# Variants of an antibody Fv against the nucleoid-associated protein BUCNMO_363

An isoleucine set among acidic side chains on a helix distinguished the modelled site on the target, nucleoid-associated protein BUCNMO_363. The binder was an antibody Fv, and each mutant was made from the current lead and compared with it. All structures and effects described here came from computation, not from experiment.

Target sequence: MFTKDKINNLMQQAQQMQDKMSQLQEEMAKIEVTGESGAGLVKVTINGIHNCKRVEIDQTLLEDDKEIIEDLATAAFNDAARRIAEEQKKRMSMLSTNTQIPTGFNFPFNF

Starting Fv, the initial lead: VH: EVTLKESGPALVKPTQTLTLTCTFSGFSLSKRAVEAGWIRQPPGKALEWLANINSDDEKYYNPSLKNRLTISKDTSKNQVVLTMTNMDPVDTATYYCARLVAGLIPVWGQGTMVTVSS VL: DIQMTQSPSSLSASVGDRVTITCLASEDIDYDLAWYQQKPGKAPKLLIYAADLLKSGVPSRFSGSGSGTDYTLTISSLQPEDFATYYCQQDRKIPYTFGGGTKVEIK

Here is the predicted structure of the unmutated complex.
Amino acid sequence: MFTKDKINNLMQQAQQMQDKMSQLQEEMAKIEVTGESGAGLVKVTINGIHNCKRVEIDQTLLEDDKEIIEDLATAAFNDAARRIAEEQKKRMSMLSTNTQIPTGFNFPFNF
Amino acid sequence: EVTLKESGPALVKPTQTLTLTCTFSGFSLSKRAVEAGWIRQPPGKALEWLANINSDDEKYYNPSLKNRLTISKDTSKNQVVLTMTNMDPVDTATYYCARLVAGLIPVWGQGTMVTVSS
Amino acid sequence: DIQMTQSPSSLSASVGDRVTITCLASEDIDYDLAWYQQKPGKAPKLLIYAADLLKSGVPSRFSGSGSGTDYTLTISSLQPEDFATYYCQQDRKIPYTFGGGTKVEIK
């Protein structure tokens, strides 16, 4: 049987978690990473909420086969994705050490 | 479609200089930058990278071959040329011309067998 | 130089078998690894680039995995046309280096 004080405490903890998650999402949106392939021939910049900000293709690739450009673009996107996943993991770890997070709680950025 | 074909002698005597030529088809070296290079494979053994000429015309060589290698580009003939000095029987191999992209090798020539023997 | 240690040097397998080939780099190559297939008398053919991406036209039974120094090529169900020698190659640093090869033979 829960008392009114226990119910109110649980509601405050839930609100604190929502506030920290919103703050984390705002912080992640400001973080950008650049993935690369072909020693920088293709660069892809994404942010922490997975918006692509820029794709850069070296001028010399524009004279190359379509397939080569596609291959390097794929590798650069995957490199950017790995880098942003590392940033998300680092930031989620910092959040976990400062809060009481219930077991099994899923964060929207956890891949 | 870019294709590559190696040409050069099948037999070379020890101490002679080997010259191999890679002819590009479907691509004009006078109009477009390319990264090209050479790889060899001794019979029954692993592949060994020899040299590159990069799209900015910088040249790189396998340091284990101690300045025996020279790579050049002849745009008037649509060719990339490898020269290897002081040939020895241990240099017997199939030599491949290659088109590279930052070290990745999506296009290989068919290869030419070079035997070094008295 | 980055040394590439490939194992096994040869293996015998039957059609339909799952085959696994490993490649160890002497230092972190950060996914800059390619796999090539070579049939007797032919030039190598690029199968996989960036450690785990299939080249266009390569059957989906081929897959790559790994990170850091440890990389793996897997053939999920070996087919008759897959009997060949396989090479890994790092494209991280000059000199570009290859593994010693793995010959896959019919059992």
């Amino acid at each position: 049987m829960f008392t009114k004080d226990k119910i109110n405490n649980l509601m405050q903890q839930a609100q604190q978690m929502q506030d920290k998650m919103s703050q984390l999402q705002e912080e992640m949106a400001k973080i950008e990473v650049t993935g690369e392939s072909g020693a920088g021939l293709v660069k892809v910049t994404i942010n922490g909420i997975h918006n692509c900000k820029r794709v850069e293709i070296d001028q010399t690739l524009l004279e190359d086969d379509k397939e080569i450009i596609e291959d390097l673009a794929t590798a650069a996107f995957n490199d950017a994705a790995r880098r942003i996943a590392e940033e998300q993991k680092k930031r989620m770890s910092m959040l976990s050490t400062n809060t009481q997070i219930p077991t099994g709680f899923n964060f929207p950025f956890n891949f | 479609e870019v294709t590559l074909k190696e040409s050069g002698p099948a037999l070379v005597k020890p101490t002679q200089t080997l010259t191999l030529t890679c002819t590009f088809s479907g691509f004009s070296l006078s109009k477009r930058a390319v990264e090209a290079g050479w790889i060899r494979q001794p019979p029954g053994k692993a592949l060994e990278w020899l040299a590159n000429i990069n799209s900015d015309d910088e040249k790189y060589y396998n340091p284990s071959l101690k300045n025996r290698l020279t790579i050049s580009k002849d745009t008037s003939k649509n060719q990339v040329v490898l020269t290897m000095t002081n040939m020895d029987p241990v240099d017997t191999a199939t030599y491949y011309c290659a088109r590279l992209v930052a070290g990745l090798i999506p296009v290989w020539g068919q290869g030419t067998m070079v035997t070094v023997s008295s | 130089d980055i040394q590439m240690t490939q194992s096994p040097s040869s293996l015998s397998a039957s059609v339909g078998d799952r085959v696994t080939i490993t490649c160890l780099a002497s230092e972190d190559i950060d996914y800059d690894l390619a796999w090539y297939q070579q049939k007797p008398g032919k030039a190598p053919k690029l199968l996989i680039y960036a450690a785990d991406l299939l080249k266009s036209g390569v059957p989906s039974r081929f897959s790559g995995s790994g990170s850091g120094t440890d990389y793996t090529l897997t053939i999920s169900s070996l087919q008759p046309e897959d009997f060949a020698t396989y090479y890994c190659q790092q494209d991280r640093k000059i000199p570009y280096t290859f593994g010693g090869g793995t010959k896959v033979e019919i059992k």

Residues are numbered sequentially along each chain, not by an antibody scheme, and those of the binder are marked heavy or light.

Mutant 1. Heavy Ala33Tyr enlarged a CDR-H1 residue that only grazed target Glu63. Predicted affinity fell sharply. No reliable model of the complex emerged, but the aromatic ring may have been too large for a position so near the target.

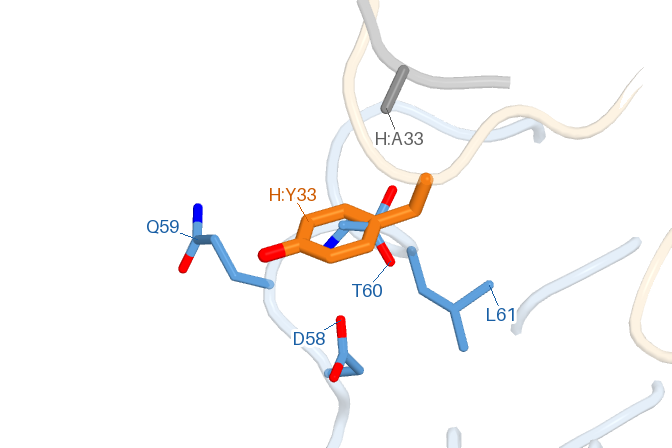
Heavy Ala33Tyr is laid onto the lead's pose beside target Asp58, Gln59, Thr60 and Leu61, with the old side chain gray, the new one orange and the target's residues blue. The close-ups each come from a single predicted structure, whose polar contacts are dashed; the description keeps to bonds found in a majority of the models.

Mutant 2. Heavy Arg99Phe/Ala102Met changed two CDR-H3 residues: the arginine formed a salt bridge with target Asp64, and the alanine rested against target Gly38. The pair ranked far lower than the current lead, and its placement on the target was uncertain. Loss of a complementary charge or crowding at the glycine could each have been responsible.

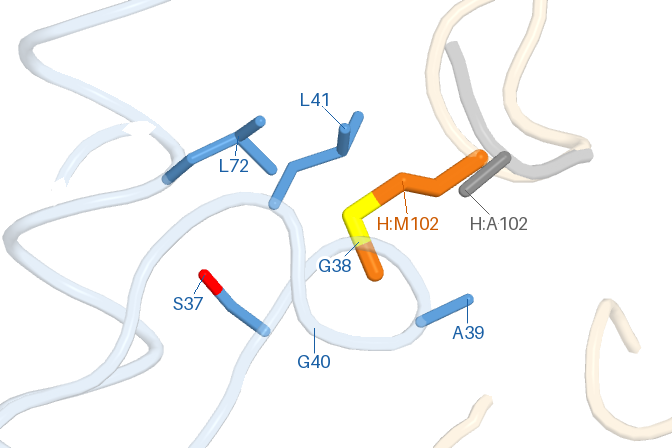
Heavy Ala102Met is overlaid on the lead's pose near target Gly38, Ala39, Leu41 and Leu72.

Mutant 3. Heavy Ala33Asn/Ala102Tyr replaced the alanines next to target Glu63 and Gly38, respectively. This mutant was predicted to bind much worse. Its contacts could not be assigned. A glycine lets a partner come close to the backbone, so a tyrosine facing it may have lacked room, although the asparagine could also have contributed.

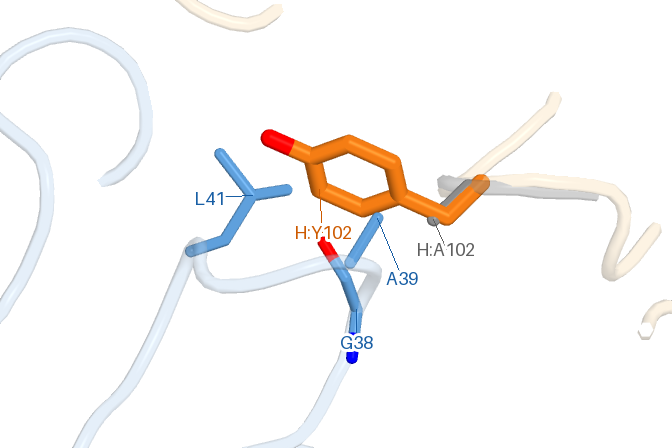
Heavy Ala102Tyr is superimposed on the lead's pose with target Gly38, Ala39 and Leu41.

Mutant 4. Light Tyr49Phe removed the hydroxyl from a framework residue that both lay against target Asp71 and hydrogen-bonded to it. Predicted affinity rose, and the mutant became the current lead. The ring kept its packing without the hydrogen bond, so the contacts alone did not explain the gain. Possibly the bond had not repaid the cost of stripping water from the hydroxyl.

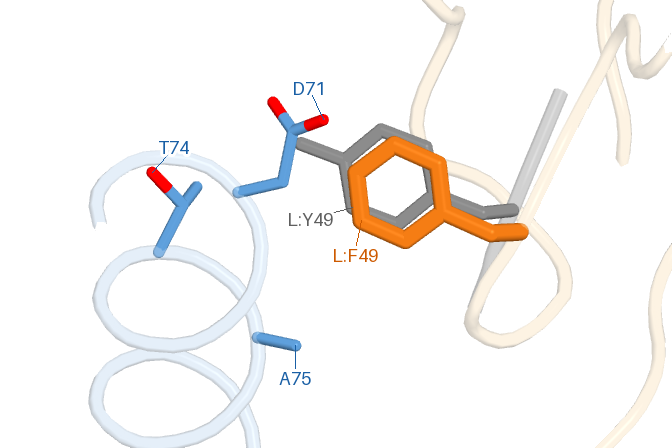
Light Tyr49Phe is shown with target Asp71, Thr74 and Ala75.

Mutant 5. Heavy Val101Met lengthened a CDR-H3 side chain that sat against target Ile68. The edit was predicted to be severely damaging and left no dependable binding geometry. Both residues are hydrophobic, which suggested that shape mattered: compact, branched valine probably fitted where the longer, more flexible methionine did not.

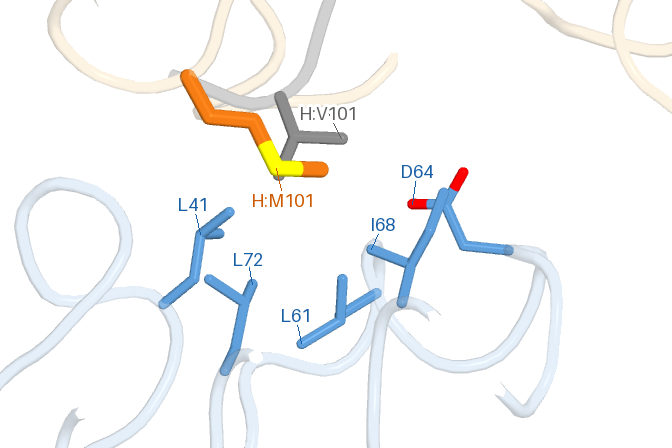
Heavy Val101Met appears among target Leu41, Leu61, Asp64, Ile68 and Leu72.

Mutant 6. Light Asp30Lys/Phe49Tyr reversed a negative charge close to target Asp79 and restored the hydroxyl on the ring touching target Asp71. The combination ranked far lower and could not be placed with confidence. Mutant 4 suggested that the tyrosine accounted for some of the loss. The lysine, though reasonable on electrostatic grounds, could not be judged separately.

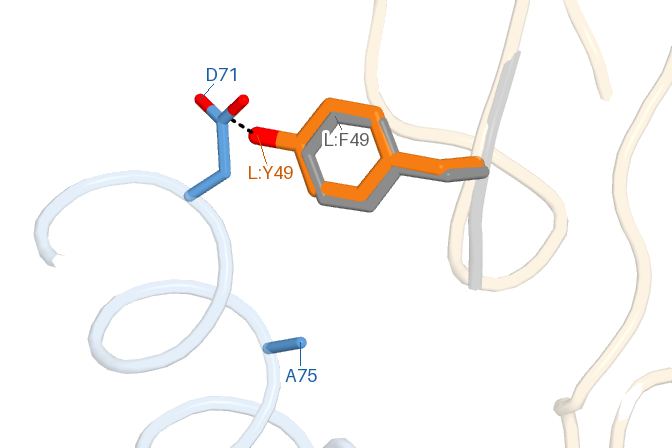
Light Phe49Tyr is drawn beside target Asp71 and Ala75.

Mutant 7. Heavy Arg99Met put a long, neutral side chain in place of the arginine, which in the current lead formed salt bridges with target Asp64 and Asp65. Predicted affinity fell steeply. The new contacts were unresolved, but the likely cause was the removal of a positive charge from beside two carboxylates.

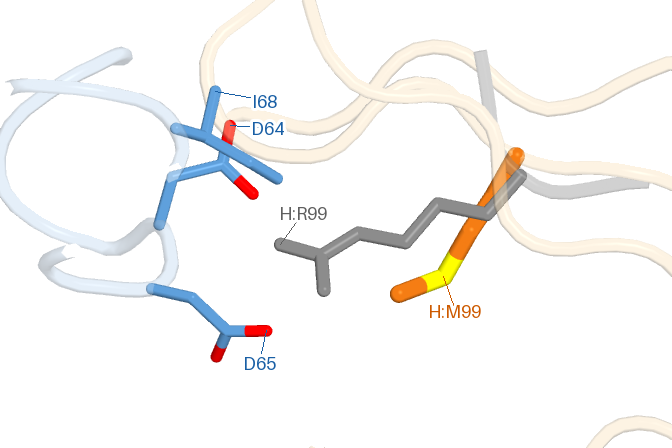
Heavy Arg99Met is laid onto the lead's pose near target Asp64, Asp65 and Ile68.

Mutant 8. Heavy Asp56Ile/Arg99Ser altered a CDR-H2 residue with no persistent target contact, along with the arginine paired with target Asp64 and Asp65. Much worse binding was predicted, with no trustworthy model of the complex. Aromatic, aliphatic and small polar replacements for heavy Arg99 had now all accompanied large losses. This pointed to the missing charge, though an effect of the isoleucine was not excluded.

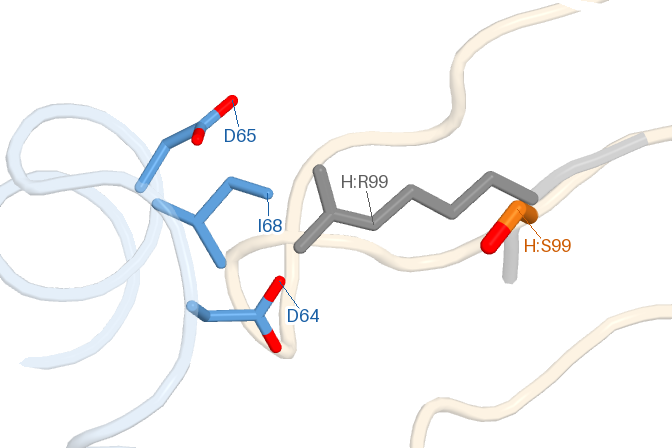
Heavy Arg99Ser is overlaid on the lead's pose with target Asp64, Asp65 and Ile68.

Mutant 9. Light Tyr31Arg exchanged a CDR-L1 residue that leaned on target Arg82. The mutant ranked far below the current lead. The new arginine still touched target Arg82, but brought two positive charges together. Their repulsion probably outweighed a contact gained elsewhere, between heavy Val101 and target Leu72.

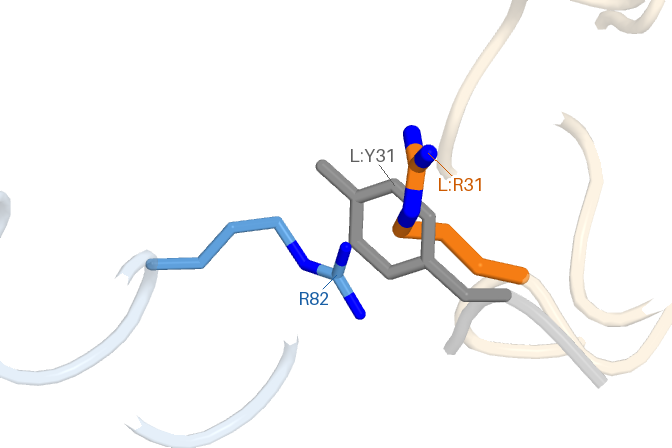
Light Tyr31Arg is shown with target Arg82.

Mutant 10. Heavy Arg32Lys/Ala33Asn changed neighbors in CDR-H1. In the current lead, the arginine hydrogen-bonded to the backbone of target Glu63 and formed a salt bridge with target Asp65, while the alanine made a backbone hydrogen bond to target Glu63. Predicted affinity fell. The asparagine settled against target Thr60, but the lysine found no lasting partner. Its single amino group may have been unable to reproduce the several bonds of a guanidinium group, although neither edit was tested alone.

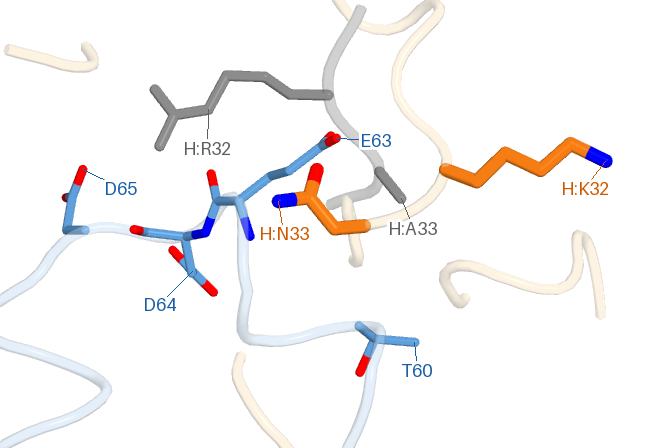
Heavy Arg32Lys/Ala33Asn is drawn with target Thr60, Glu63, Asp64 and Asp65.

Mutant 11. Heavy Asp56Gln/light Leu53Met replaced an aspartate that lacked a regular target partner and a CDR-L2 leucine nestled against target Thr74 and Ala75. The pair was predicted to be highly damaging, and its binding mode remained unclear. Leucine may have suited that helical surface better, but the heavy-chain aspartate could also have had an indirect role.

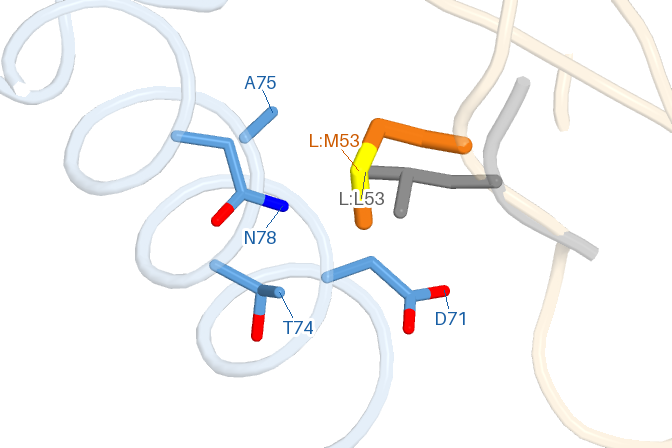
Light Leu53Met appears beside target Asp71, Thr74, Ala75 and Asn78.

Mutant 12. Heavy Pro106Arg substituted a CDR-H3 proline that just brushed target Ile68. The mutant was predicted to bind better and, retaining light Phe49, became the current lead. The arginine lay against target Ile68 and formed a salt bridge with target Asp71. Elsewhere, light Lys55 lost its own bridge to that aspartate, and heavy Ala33 gained contact with target Thr60. Arginine probably suited this mixed surface because its aliphatic stem could cover the isoleucine while its charged tip reached a carboxylate.

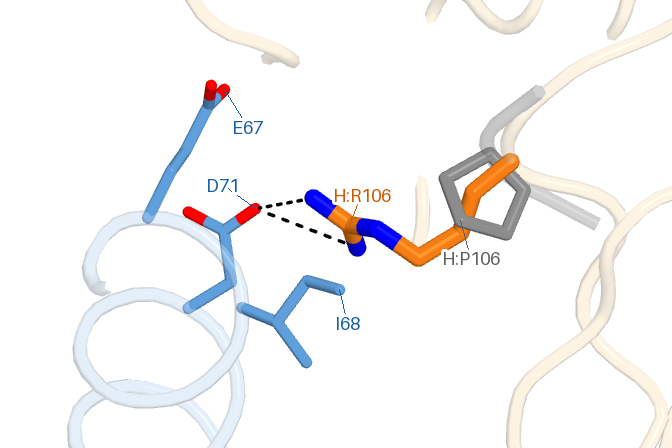
Heavy Pro106Arg is shown with target Glu67, Ile68 and Asp71.

Mutant 13. Light Phe49Asn swapped the ring resting on target Asp71 for a small amide. A large fall in predicted affinity followed. The asparagine scarcely reached the aspartate. Taken with mutant 4, this implied that the position needed the packing surface of a ring more than a polar group.

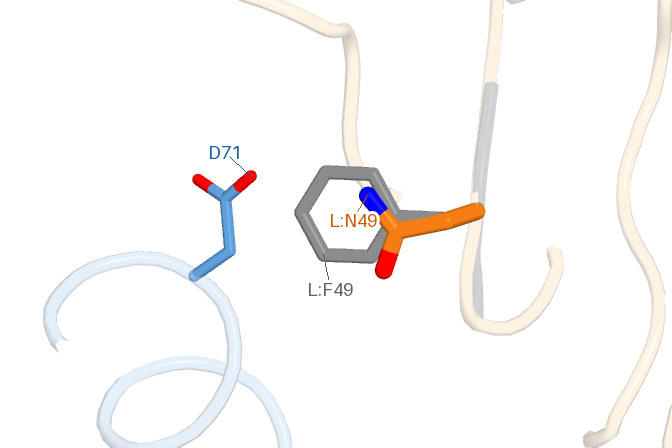
Light Phe49Asn is drawn next to target Asp71.

Mutant 14. Heavy Val34Thr/Ala36Pro changed a CDR-H1 valine in marginal contact with target Asp64 and an alanine with no consistent target contact. The mutant ranked higher, and both edits were carried into the current lead. Threonine, similar to valine in shape but bearing a hydroxyl, made side-chain and backbone hydrogen bonds to target Asp64, while the proline remained without a target partner. Nearby, heavy Arg32 left target Thr60 to pack against target Glu63 and bond to its backbone, heavy Lys31 lost contact with that glutamate, and heavy Ala33 reached target Leu41. The new bonds were a plausible source of the gain, but the proline may also have helped by shaping the loop.

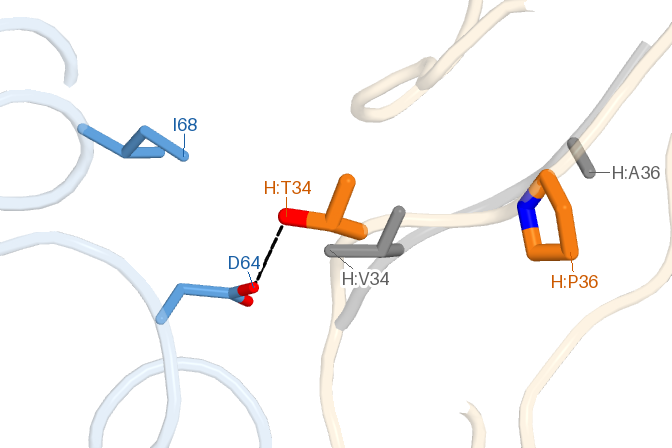
Heavy Val34Thr/Ala36Pro appears with target Asp64 and Ile68.

Mutant 15. Heavy Arg99Lys placed a different basic residue at the salt bridge with target Asp64. The edit was predicted to be tolerated, ranking about level with the current lead, which was kept. The lysine held no stable contact with the target. Positive charge near the acidic patch may therefore have mattered more than the particular bridge, although the neutral replacements had been tested in earlier leads.

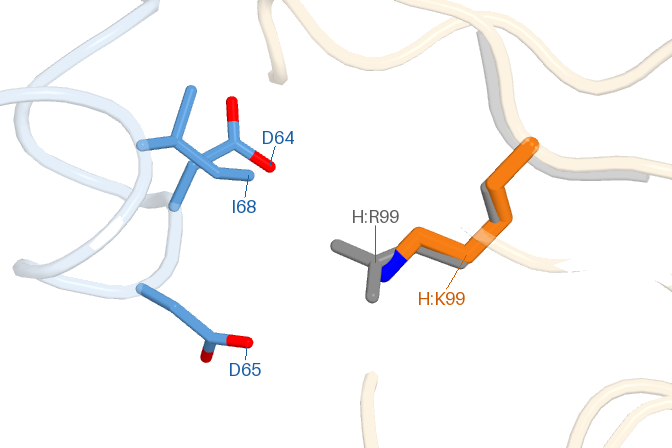
Heavy Arg99Lys is shown near target Asp64, Asp65 and Ile68.

The best design overall was mutant 14, which carried heavy Val34Thr/Ala36Pro/Pro106Arg and light Tyr49Phe. It ranked far higher than the starting Fv, and its interface was modelled with confidence.

Final sequence: VH: EVTLKESGPALVKPTQTLTLTCTFSGFSLSKRATEPGWIRQPPGKALEWLANINSDDEKYYNPSLKNRLTISKDTSKNQVVLTMTNMDPVDTATYYCARLVAGLIRVWGQGTMVTVSS VL: DIQMTQSPSSLSASVGDRVTITCLASEDIDYDLAWYQQKPGKAPKLLIFAADLLKSGVPSRFSGSGSGTDYTLTISSLQPEDFATYYCQQDRKIPYTFGGGTKVEIK

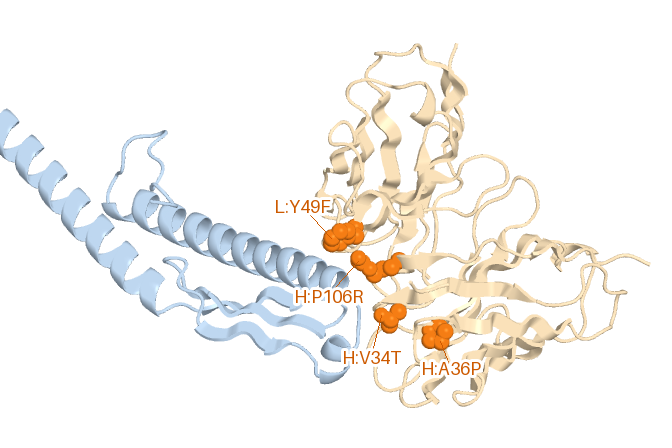
The whole final complex is shown with the target pale blue, the binder pale orange and the side chains that differ from the start as orange spheres.

Against this target, the predictions favored positive charges and hydrogen-bond donors along the acidic stretch. In the final model, heavy Arg32, Thr34 and Arg99 converged on target Asp64, with the threonine favored in company with heavy Pro36, and lysine acceptable at heavy position 99. Heavy Arg106 paired with target Glu67 and Asp71, and light Lys55 with target Glu67.

The predictions also favored closely fitted packing: heavy Val101 and Arg106 on target Ile68, light Leu53 on target Thr74 and Ala75, and the rings of light Phe49 and Tyr31 on target Asp71 and Arg82, respectively. Small side chains appeared best where heavy Ala33 met target Leu41, Thr60 and Leu61, and where heavy Ala102 met target Gly38. The edits to avoid were added bulk at heavy positions 33 and 101, loss of charge at heavy 99, a small polar residue at light 49 and a positive charge at light 31. Larger residues at heavy 102, lysine at heavy 32 or light 30, and methionine at light 53 were also disfavored, but were seen only in combination with other edits.